User: The target is a type II toxin-antitoxin system RelE/ParE family toxin from Brevundimonas.

Target sequence: MNIEFAQRALQDMRAQTDFIAGDKPGAALMVASRIESSIRNLSEFPNLGRAGSRAGTRELRVPKTPFIVVYRIAKSKVVILRIRHAAQNWR

Starting nanobody, numbered sequentially along the chain: QVKLEESGGGSVQTGGSLRLTCAASGRPVDGFAMGWFRQAPGKEREFVSGIRWSSGSIGYADSVKGRFTISRDNAKNTVDLQMNSLKPEDTAIYYCAAFMFDFVGSTLRFVIYWGQGTQVTVSS

The two are predicted to dock like this:
């Protein structure tokens, strides 16, 4: 299945890398690589995530990180909606 | 598509130096970071060093700080890793990675491109 990123998910990825550049750039790039790998797995296994808190969404926890990928399945596409920290409110 | 090729690996004695080069080809590198990762036998791939493309910000793993230096050459489209004071613990396959927002088909995605790896062996 094709992977698409909603504009807000692209902003979430940019924010993750921008935040870490100032404090722990090595941790940032490792986390980014784990997020990307988890999203790539959704191309083959779109139902890996569990039912999300909003109707029609799914959530996949990124291994060894505190991040969650929020996505939906639409026709033949997986649409990445948000990349959020499990312990924090996201806006 | 982007293709990354590592070079400069080899064998060296403890205390020696090596310089790795990662050359990007295919498409211009228009990413937000490039870096080096390594994987020793039986271990997970770990971060070594990275450089943010827009800001030039550089990060190092604690285990290599003060010994390794990452740099880039925009004219050659390369990223280098100068490795000094090498230790046996630095023995691994070293991979170059490019972190970017790239079109796959008609949609913009976050992707990481990996090189094939280059072996670094440090003997006592």
């Amino acid at each position: 299945m094709n992977i698409e990123f909603a504009q807000r998910a692209l902003q979430d990825m940019r924010a993750q890398t921008d935040f870490i550049a100032g404090d722990k750039p090595g941790a940032a790039l490792m986390v980014a690589s784990r997020i990307e790998s988890s999203i790539r797995n959704l191309s083959e296994f779109p139902n890996l995530g569990r039912a999300g808190s909003r109707a029609g969404t799914r959530e996949l926890r990124v291994p060894k990180t505190p991040f969650i990928v929020v996505y939906r399945i639409a026709k033949s596409k997986v649409v990445i909606l948000r990349i959020r920290h499990a312990a924090q409110n996201w806006r | 598509q982007v293709k990354l090729e590592e070079s400069g690996g080899g064998s060296v004695q403890t205390g020696g130096s090596l310089r790795l080069t990662c050359a990007a080809s295919g498409r211009p590198v228009d990413g937000f970071a490039m870096g080096w990762f390594r994987q020793a036998p039986g271990k997970e791939r770990e971060f070594v060093s990275g450089i943010r493309w827009s800001s030039g910000s550089i990060g190092y793993a604690d285990s290599v700080k003060g010994r390794f230096t990452i740099s880039r050459d925009n004219a050659k489209n390369t990223v280098d890793l100068q490795m000094n004071s090498l230790k046996p613990e630095d023995t691994a396959i070293y991979y170059c990675a490019a972190f970017m927002f790239d079109f796959v088909g008609s949609t913009l995605r976050f992707v990481i491109y990996w090189g094939q790896g280059t072996q670094v062996t440090v003997s006592s």

Advisor: All structures and outcomes here are computed predictions, not laboratory measurements.

User: With the starting nanobody as the template, what does Phe99Leu do?

Advisor: Predicted affinity falls sharply. In CDR3, Phe99 rests against target Leu29, Ala32 and Ser33, and with leucine there is no reliably placed complex. Leucine is still hydrophobic, so the ring's size or flat shape probably matters.

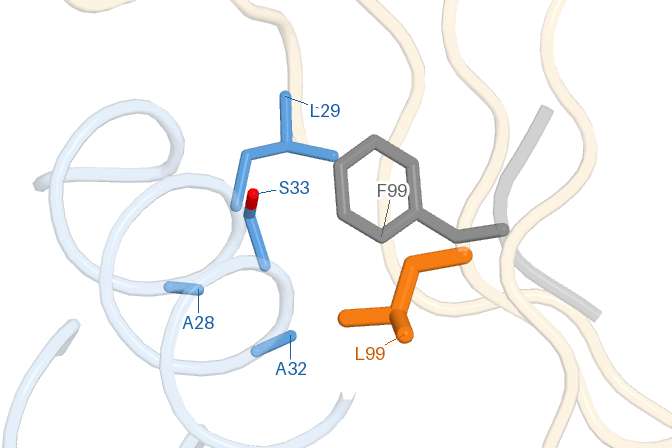
Phe99Leu beside target Leu29, Ala32 and Ser33, with the old side chain gray, the new one orange and target residues blue. Dashes in these pictures mark polar contacts in a single prediction; the text goes by what most predictions agree on, which may be fewer bonds.

User: What about Ile58Val in CDR2?

Advisor: The design ranks about the same, so the template stays. Ile58 only grazes target Pro25, and the shorter valine gives up that apparently dispensable contact.

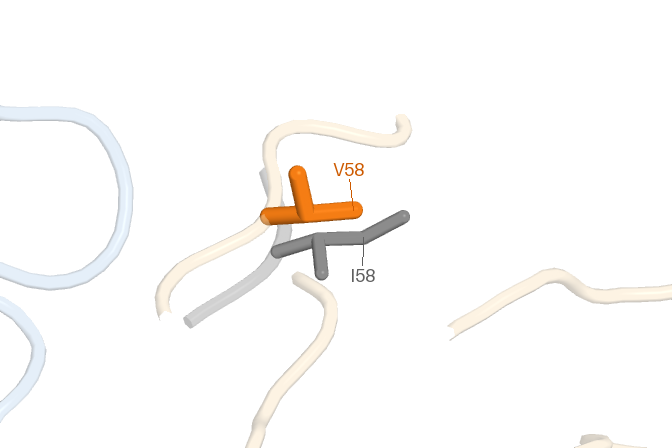
Ile58Val, with no target residue near enough to draw.

User: And Ile112Leu in CDR3?

Advisor: It brings a large predicted loss. Ile112 lies against target Ser33 and Glu36, whereas the leucine design has no dependable docking arrangement. The side chains are equal in size, which suggests that branching next to the backbone suits this site.

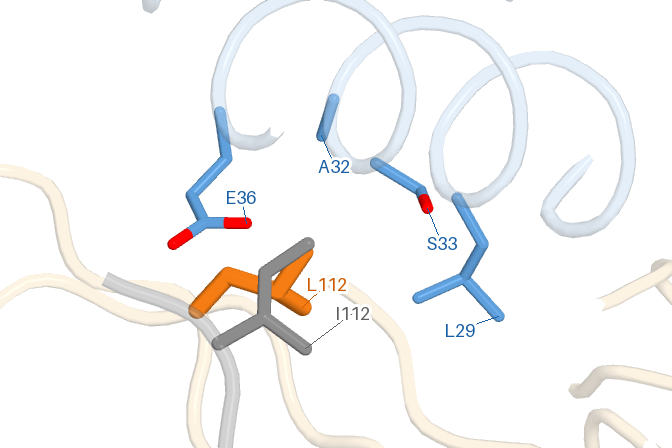
Ile112Leu with target Ser33 and Glu36.

User: How does Phe110Gly fare?

Advisor: It ranks far worse. This CDR3 ring spans target Phe5, on a strand, and the helical residues Met13, Ala32 and Glu36. Glycine removes the whole side chain and loosens the backbone, either of which could explain why the binder's placement becomes uncertain.

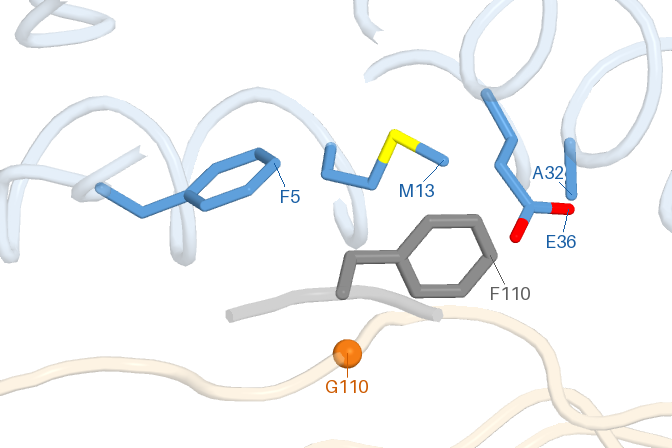
Phe110Gly among target Phe5, Met13, Ala32 and Glu36.

User: What happens with Leu108Phe?

Advisor: Predicted affinity is essentially unchanged, and the mutation is not kept. Both side chains at this CDR3 position touch target Leu10, and the larger ring finds no additional partner.

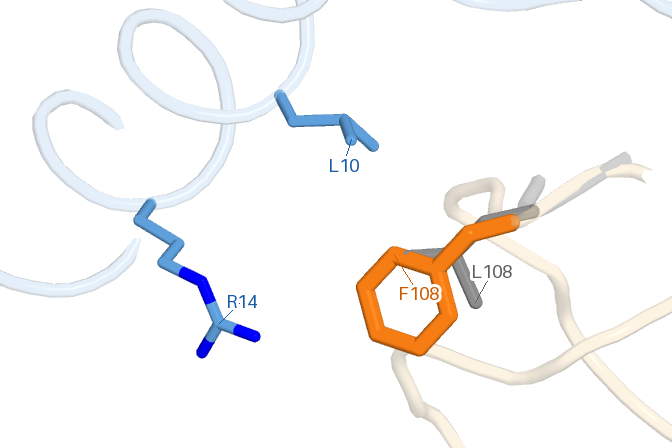
Leu108Phe near target Leu10 and Arg14.

User: What about Phe32His + Phe99Tyr?

Advisor: Predicted affinity decreases greatly. In the template, Phe32 of CDR1 meets target Thr17, and Phe99 covers target Leu29, Ala32 and Ser33. The new design yields no trustworthy complex. Both rings become more polar, which may be costly on burial, but their effects cannot be separated.

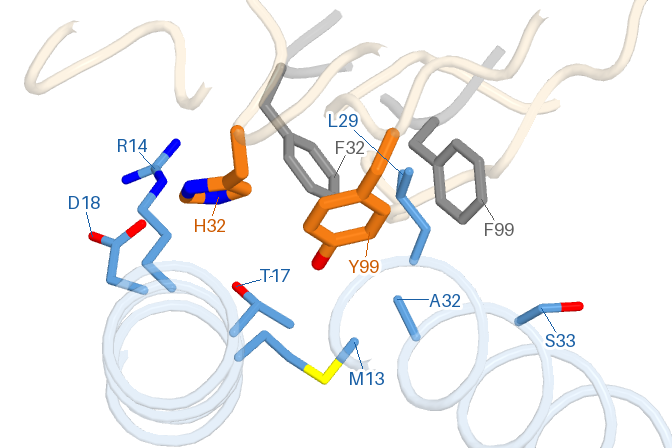
Phe32His + Phe99Tyr with target Thr17, Leu29, Ala32 and Ser33.

User: And Arg52Gln + Phe99Tyr?

Advisor: This design also ranks far worse. Arg52 in CDR2 forms a salt bridge with target Asp18, which neutral glutamine cannot do, and tyrosine adds a hydroxyl to the ring lying on target Leu29 and Ala32. No reliable complex emerges. Phe99Tyr is a suspect because both pairs share it, but neither isolates it.

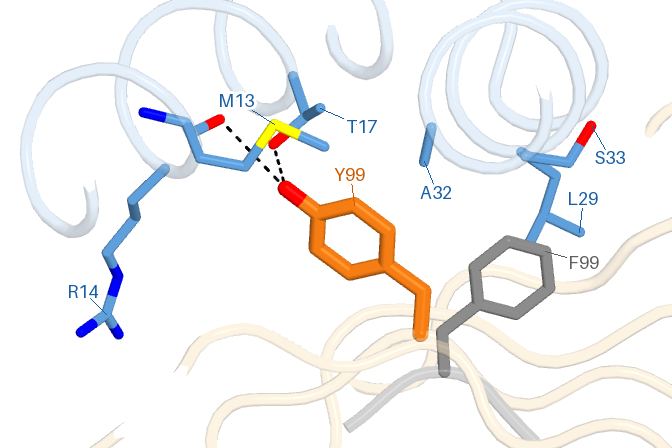
Phe99Tyr with target Leu29, Ala32 and Ser33.

User: What does Ser57Lys + Leu108Arg do?

Advisor: Predicted affinity rises, and this design becomes the template. Ser57 in CDR2 has no stable contact, while the longer lysine just reaches target Gly22. Arg108 still leans on target Leu10, presumably through its aliphatic stem, although its charge sits near the similarly positive target Arg14. Elsewhere, binder Phe37 gains target Leu29 and binder Arg52 loses target Ala21. These contacts do not clearly explain the gain, and neither mutation can take sole credit.

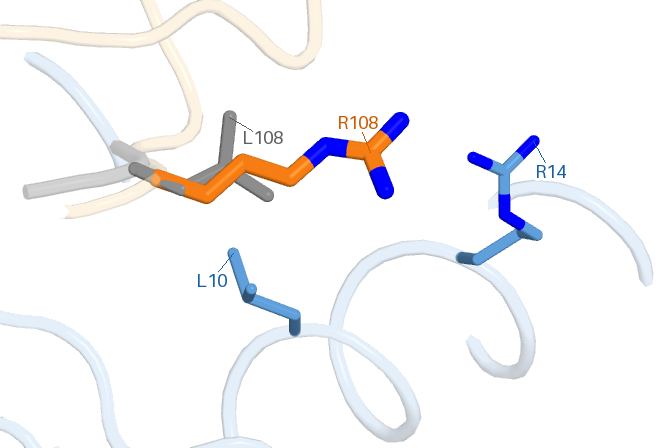
Leu108Arg beside target Leu10 and Arg14.

User: On that template, how does Phe101Leu do?

Advisor: It ranks worse. Phe101 in CDR3 nestles against target Leu10, Met13 and Arg14. Leucine loses Met13 and only brushes the other two, so it seems too small for the site. A new hydrogen bond from binder Lys57 to the backbone of target Gly22 does not make up the difference.

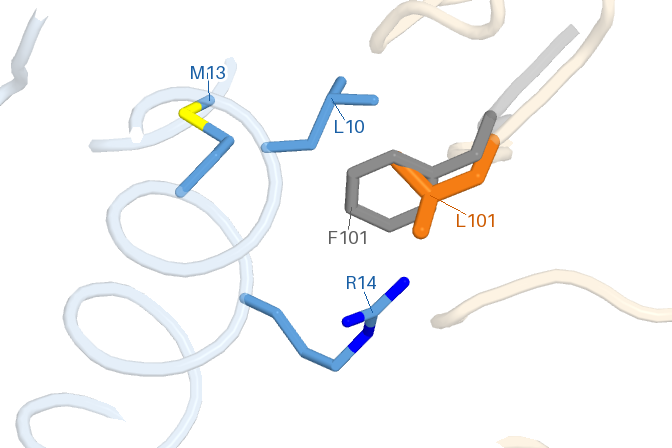
Phe101Leu with target Leu10, Met13 and Arg14.

User: What about Ser55Trp in CDR2?

Advisor: Predicted affinity holds level, and the template stays. Neither serine nor tryptophan engages the target consistently, so the added bulk appears to go unused. Binder Lys57 settles against target Gly22 without evident benefit.

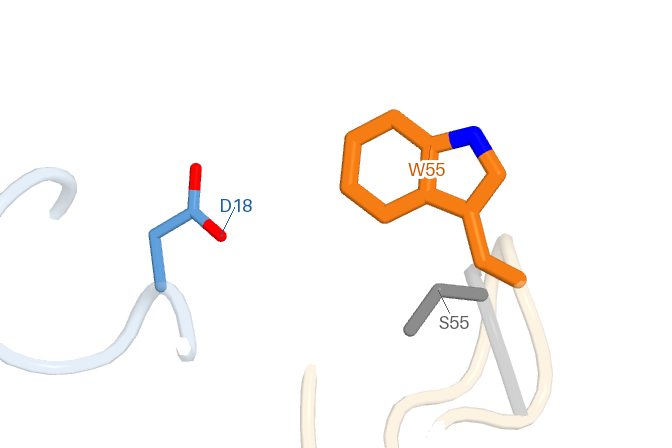
Ser55Trp with target Asp18.

User: And Ser55Trp + Val111Lys?

Advisor: The pair gives a large predicted loss. Val111 in CDR3 lightly touches target Glu36, but lysine makes no lasting contact despite its opposite charge. Trp55 again finds no partner, and binder Phe99 loses target Ser33. Since Ser55Trp alone is neutral, Val111Lys is the likely cause, perhaps by disturbing the loop between binder Phe110 and Ile112.

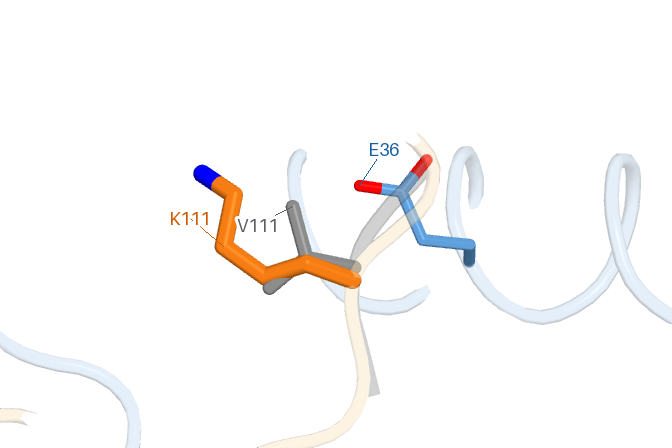
Val111Lys near target Glu36.

User: How does Phe32Tyr + Phe99Ile compare?

Advisor: It ranks far worse than the template. Phe32 there touches target Thr17 and Leu29, and Phe99 covers target Leu29, Ala32 and Ser33, but the mutated binder cannot be placed with confidence. The earlier leucine result casts suspicion on losing the ring at 99, though this pair alone cannot establish that.

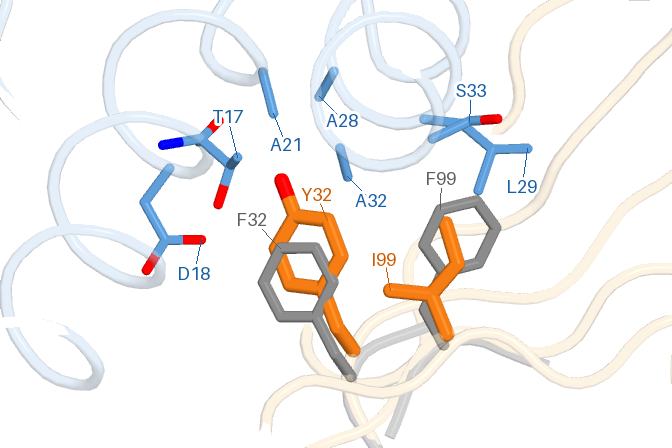
Phe32Tyr + Phe99Ile with target Thr17, Leu29, Ala32 and Ser33.

User: What happens with Phe101Trp + Phe110Trp?

Advisor: Predicted affinity falls steeply. The two phenylalanines share target Met13, with Phe101 also on target Leu10 and Arg14, and Phe110 on target Phe5, Ala32 and Glu36. With tryptophans, the docking is unresolved. One or both larger rings may overfill these adjoining sites.

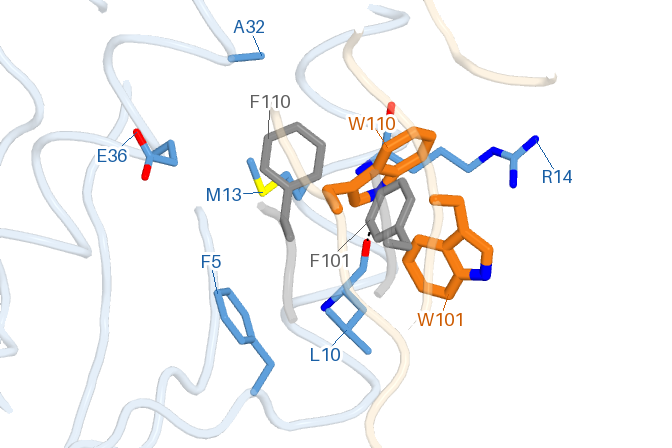
Phe101Trp + Phe110Trp among target Phe5, Leu10, Met13, Arg14, Ala32 and Glu36.

User: And Met100Ile in CDR3?

Advisor: Predicted affinity decreases. Neither residue holds a contact with the target, so the contacts offer no explanation. A β-branched side chain might shift the binder's neighboring Phe99 and Phe101.

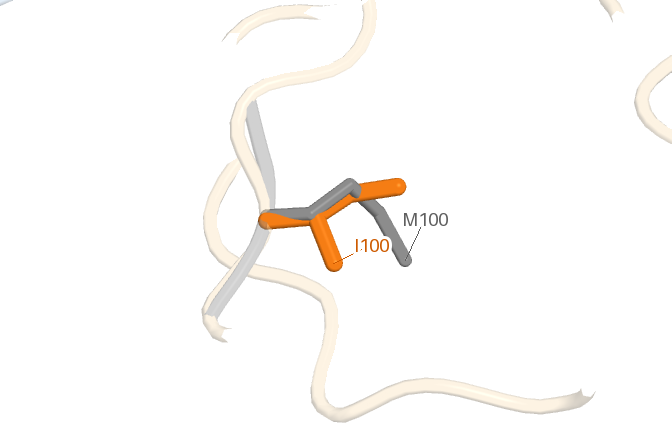
Met100Ile, with no target residue within drawing range.

User: What does Phe32Tyr do alone?

Advisor: It ranks about level with the template and is not adopted. Tyrosine stays against target Thr17 and adds a hydrogen bond to it but loses target Leu29, possibly an even trade. This points to Phe99Ile as the source of the loss when the two are paired.

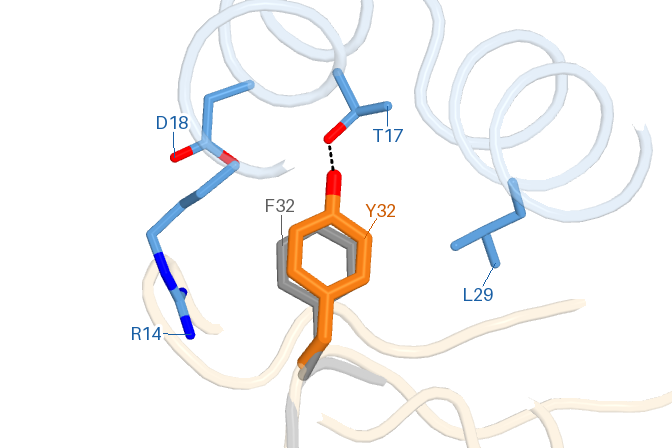
Phe32Tyr with target Arg14, Thr17, Asp18 and Leu29.

User: What about Arg52Phe?

Advisor: Predicted affinity increases greatly, making this the new template. Arginine's salt bridge with target Asp18 gives way to a ring lying across target Ala21, Pro25, Ala28 and Leu29. Covering this nonpolar helical patch is probably worth more than a charge pair that competes with water.

Other contacts shift too. Binder Phe47 gains target Met30, binder Lys57 meets target Pro25, and the backbone of binder Ile112 hydrogen-bonds to target Glu36. Meanwhile, framework Phe37 loses target Leu29 and Met30, and framework Glu44 loses its salt bridge with target Arg34.

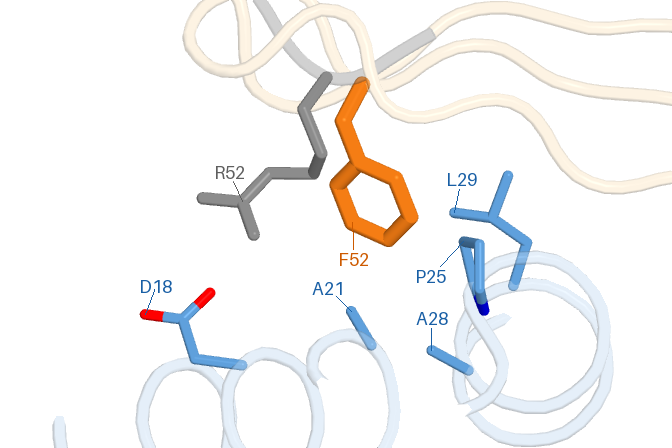
Arg52Phe with target Asp18, Ala21, Pro25, Ala28 and Leu29.

User: How does Ile58Val + Phe99Lys fare?

Advisor: The result is a heavy predicted loss. Ile58 merely skims target Pro25, while Phe99 sits on target Leu29, Ala32 and Ser33, and the new design has no convincing fit. Ile58Val is neutral on the starting template, so the likelier problem is a charged, flexible lysine replacing the ring on a mostly nonpolar surface.

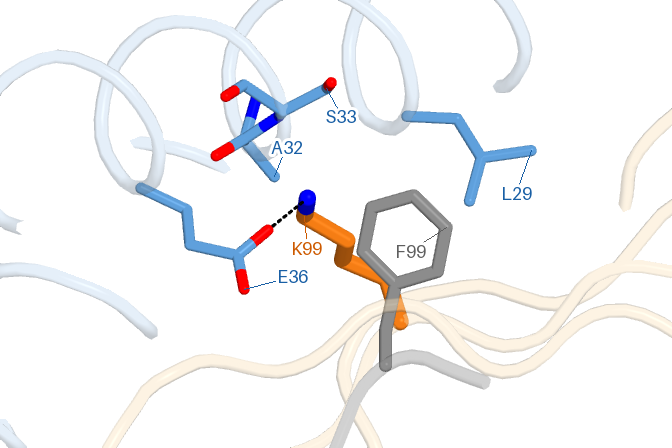
Phe99Lys with target Leu29, Ala32, Ser33 and Glu36.

User: And Phe32Tyr on the template carrying Phe52?

Advisor: Here it ranks better and is kept. Phe32 touches only target Thr17, whereas tyrosine lies against target Arg14, Thr17 and Asp18 and hydrogen-bonds to both the side chain and backbone of Asp18. Binder Lys57 also gains a hydrogen bond to the backbone of target Gly22. Replacing binder Arg52 plausibly frees Asp18 for the tyrosine, which would explain why the same mutation is neutral in one template and helpful in another.

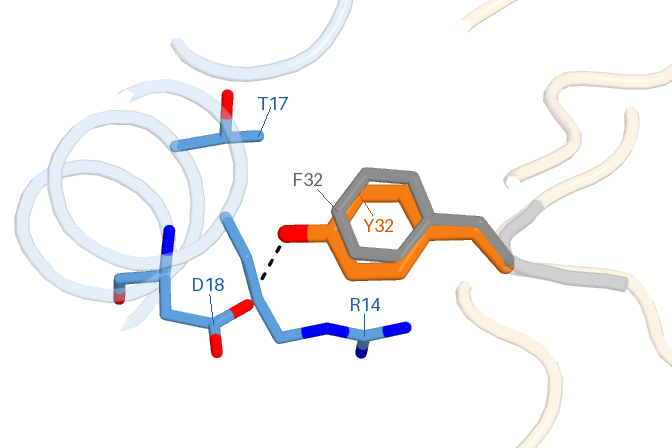
Phe32Tyr beside target Arg14, Thr17 and Asp18.

User: Which design ranks best overall?

Advisor: The one carrying Phe32Tyr + Arg52Phe + Ser57Lys + Leu108Arg. It ranks far better than the start, and its interface is predicted with confidence.

Its sequence: QVKLEESGGGSVQTGGSLRLTCAASGRPVDGYAMGWFRQAPGKEREFVSGIFWSSGKIGYADSVKGRFTISRDNAKNTVDLQMNSLKPEDTAIYYCAAFMFDFVGSTRRFVIYWGQGTQVTVSS

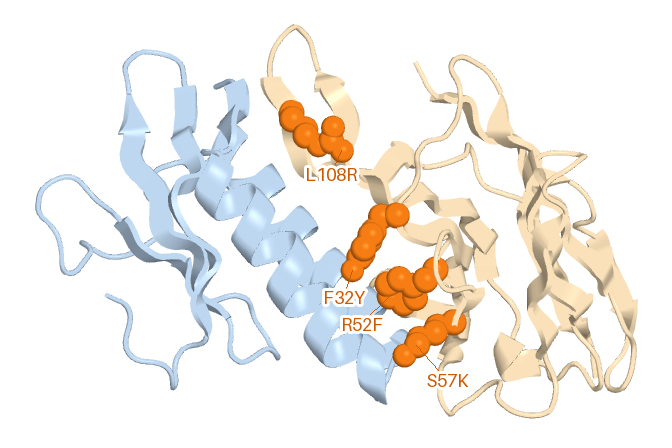
The whole final complex, with the target pale blue, the binder pale orange and side chains that differ from the start as orange spheres.

User: What does this target want from a binder?

Advisor: The predictions favor a closely fitted hydrophobic CDR3: Phe99 on target Leu29, Ala32 and Ser33, Phe101 and Phe110 around target Met13, and Ile112 against target Ser33 and Glu36. They also favor phenylalanine at binder position 52, covering the nonpolar patch around target Ala21 and Pro25, and with it tyrosine at 32 to hydrogen-bond with target Asp18. Binder Lys57 and Arg108 are favored as a pair, while the single mutations at 55 and 58 make little difference.

They argue against shrinking the binder's rings at 99, 101 or 110, enlarging 101 and 110 together, or changing the branching at 112. Polar or charged residues at 99 also look unfavorable, though that evidence comes from paired mutations. Met100Ile and probably Val111Lys are best avoided as well, even though those positions make little or no contact with the target.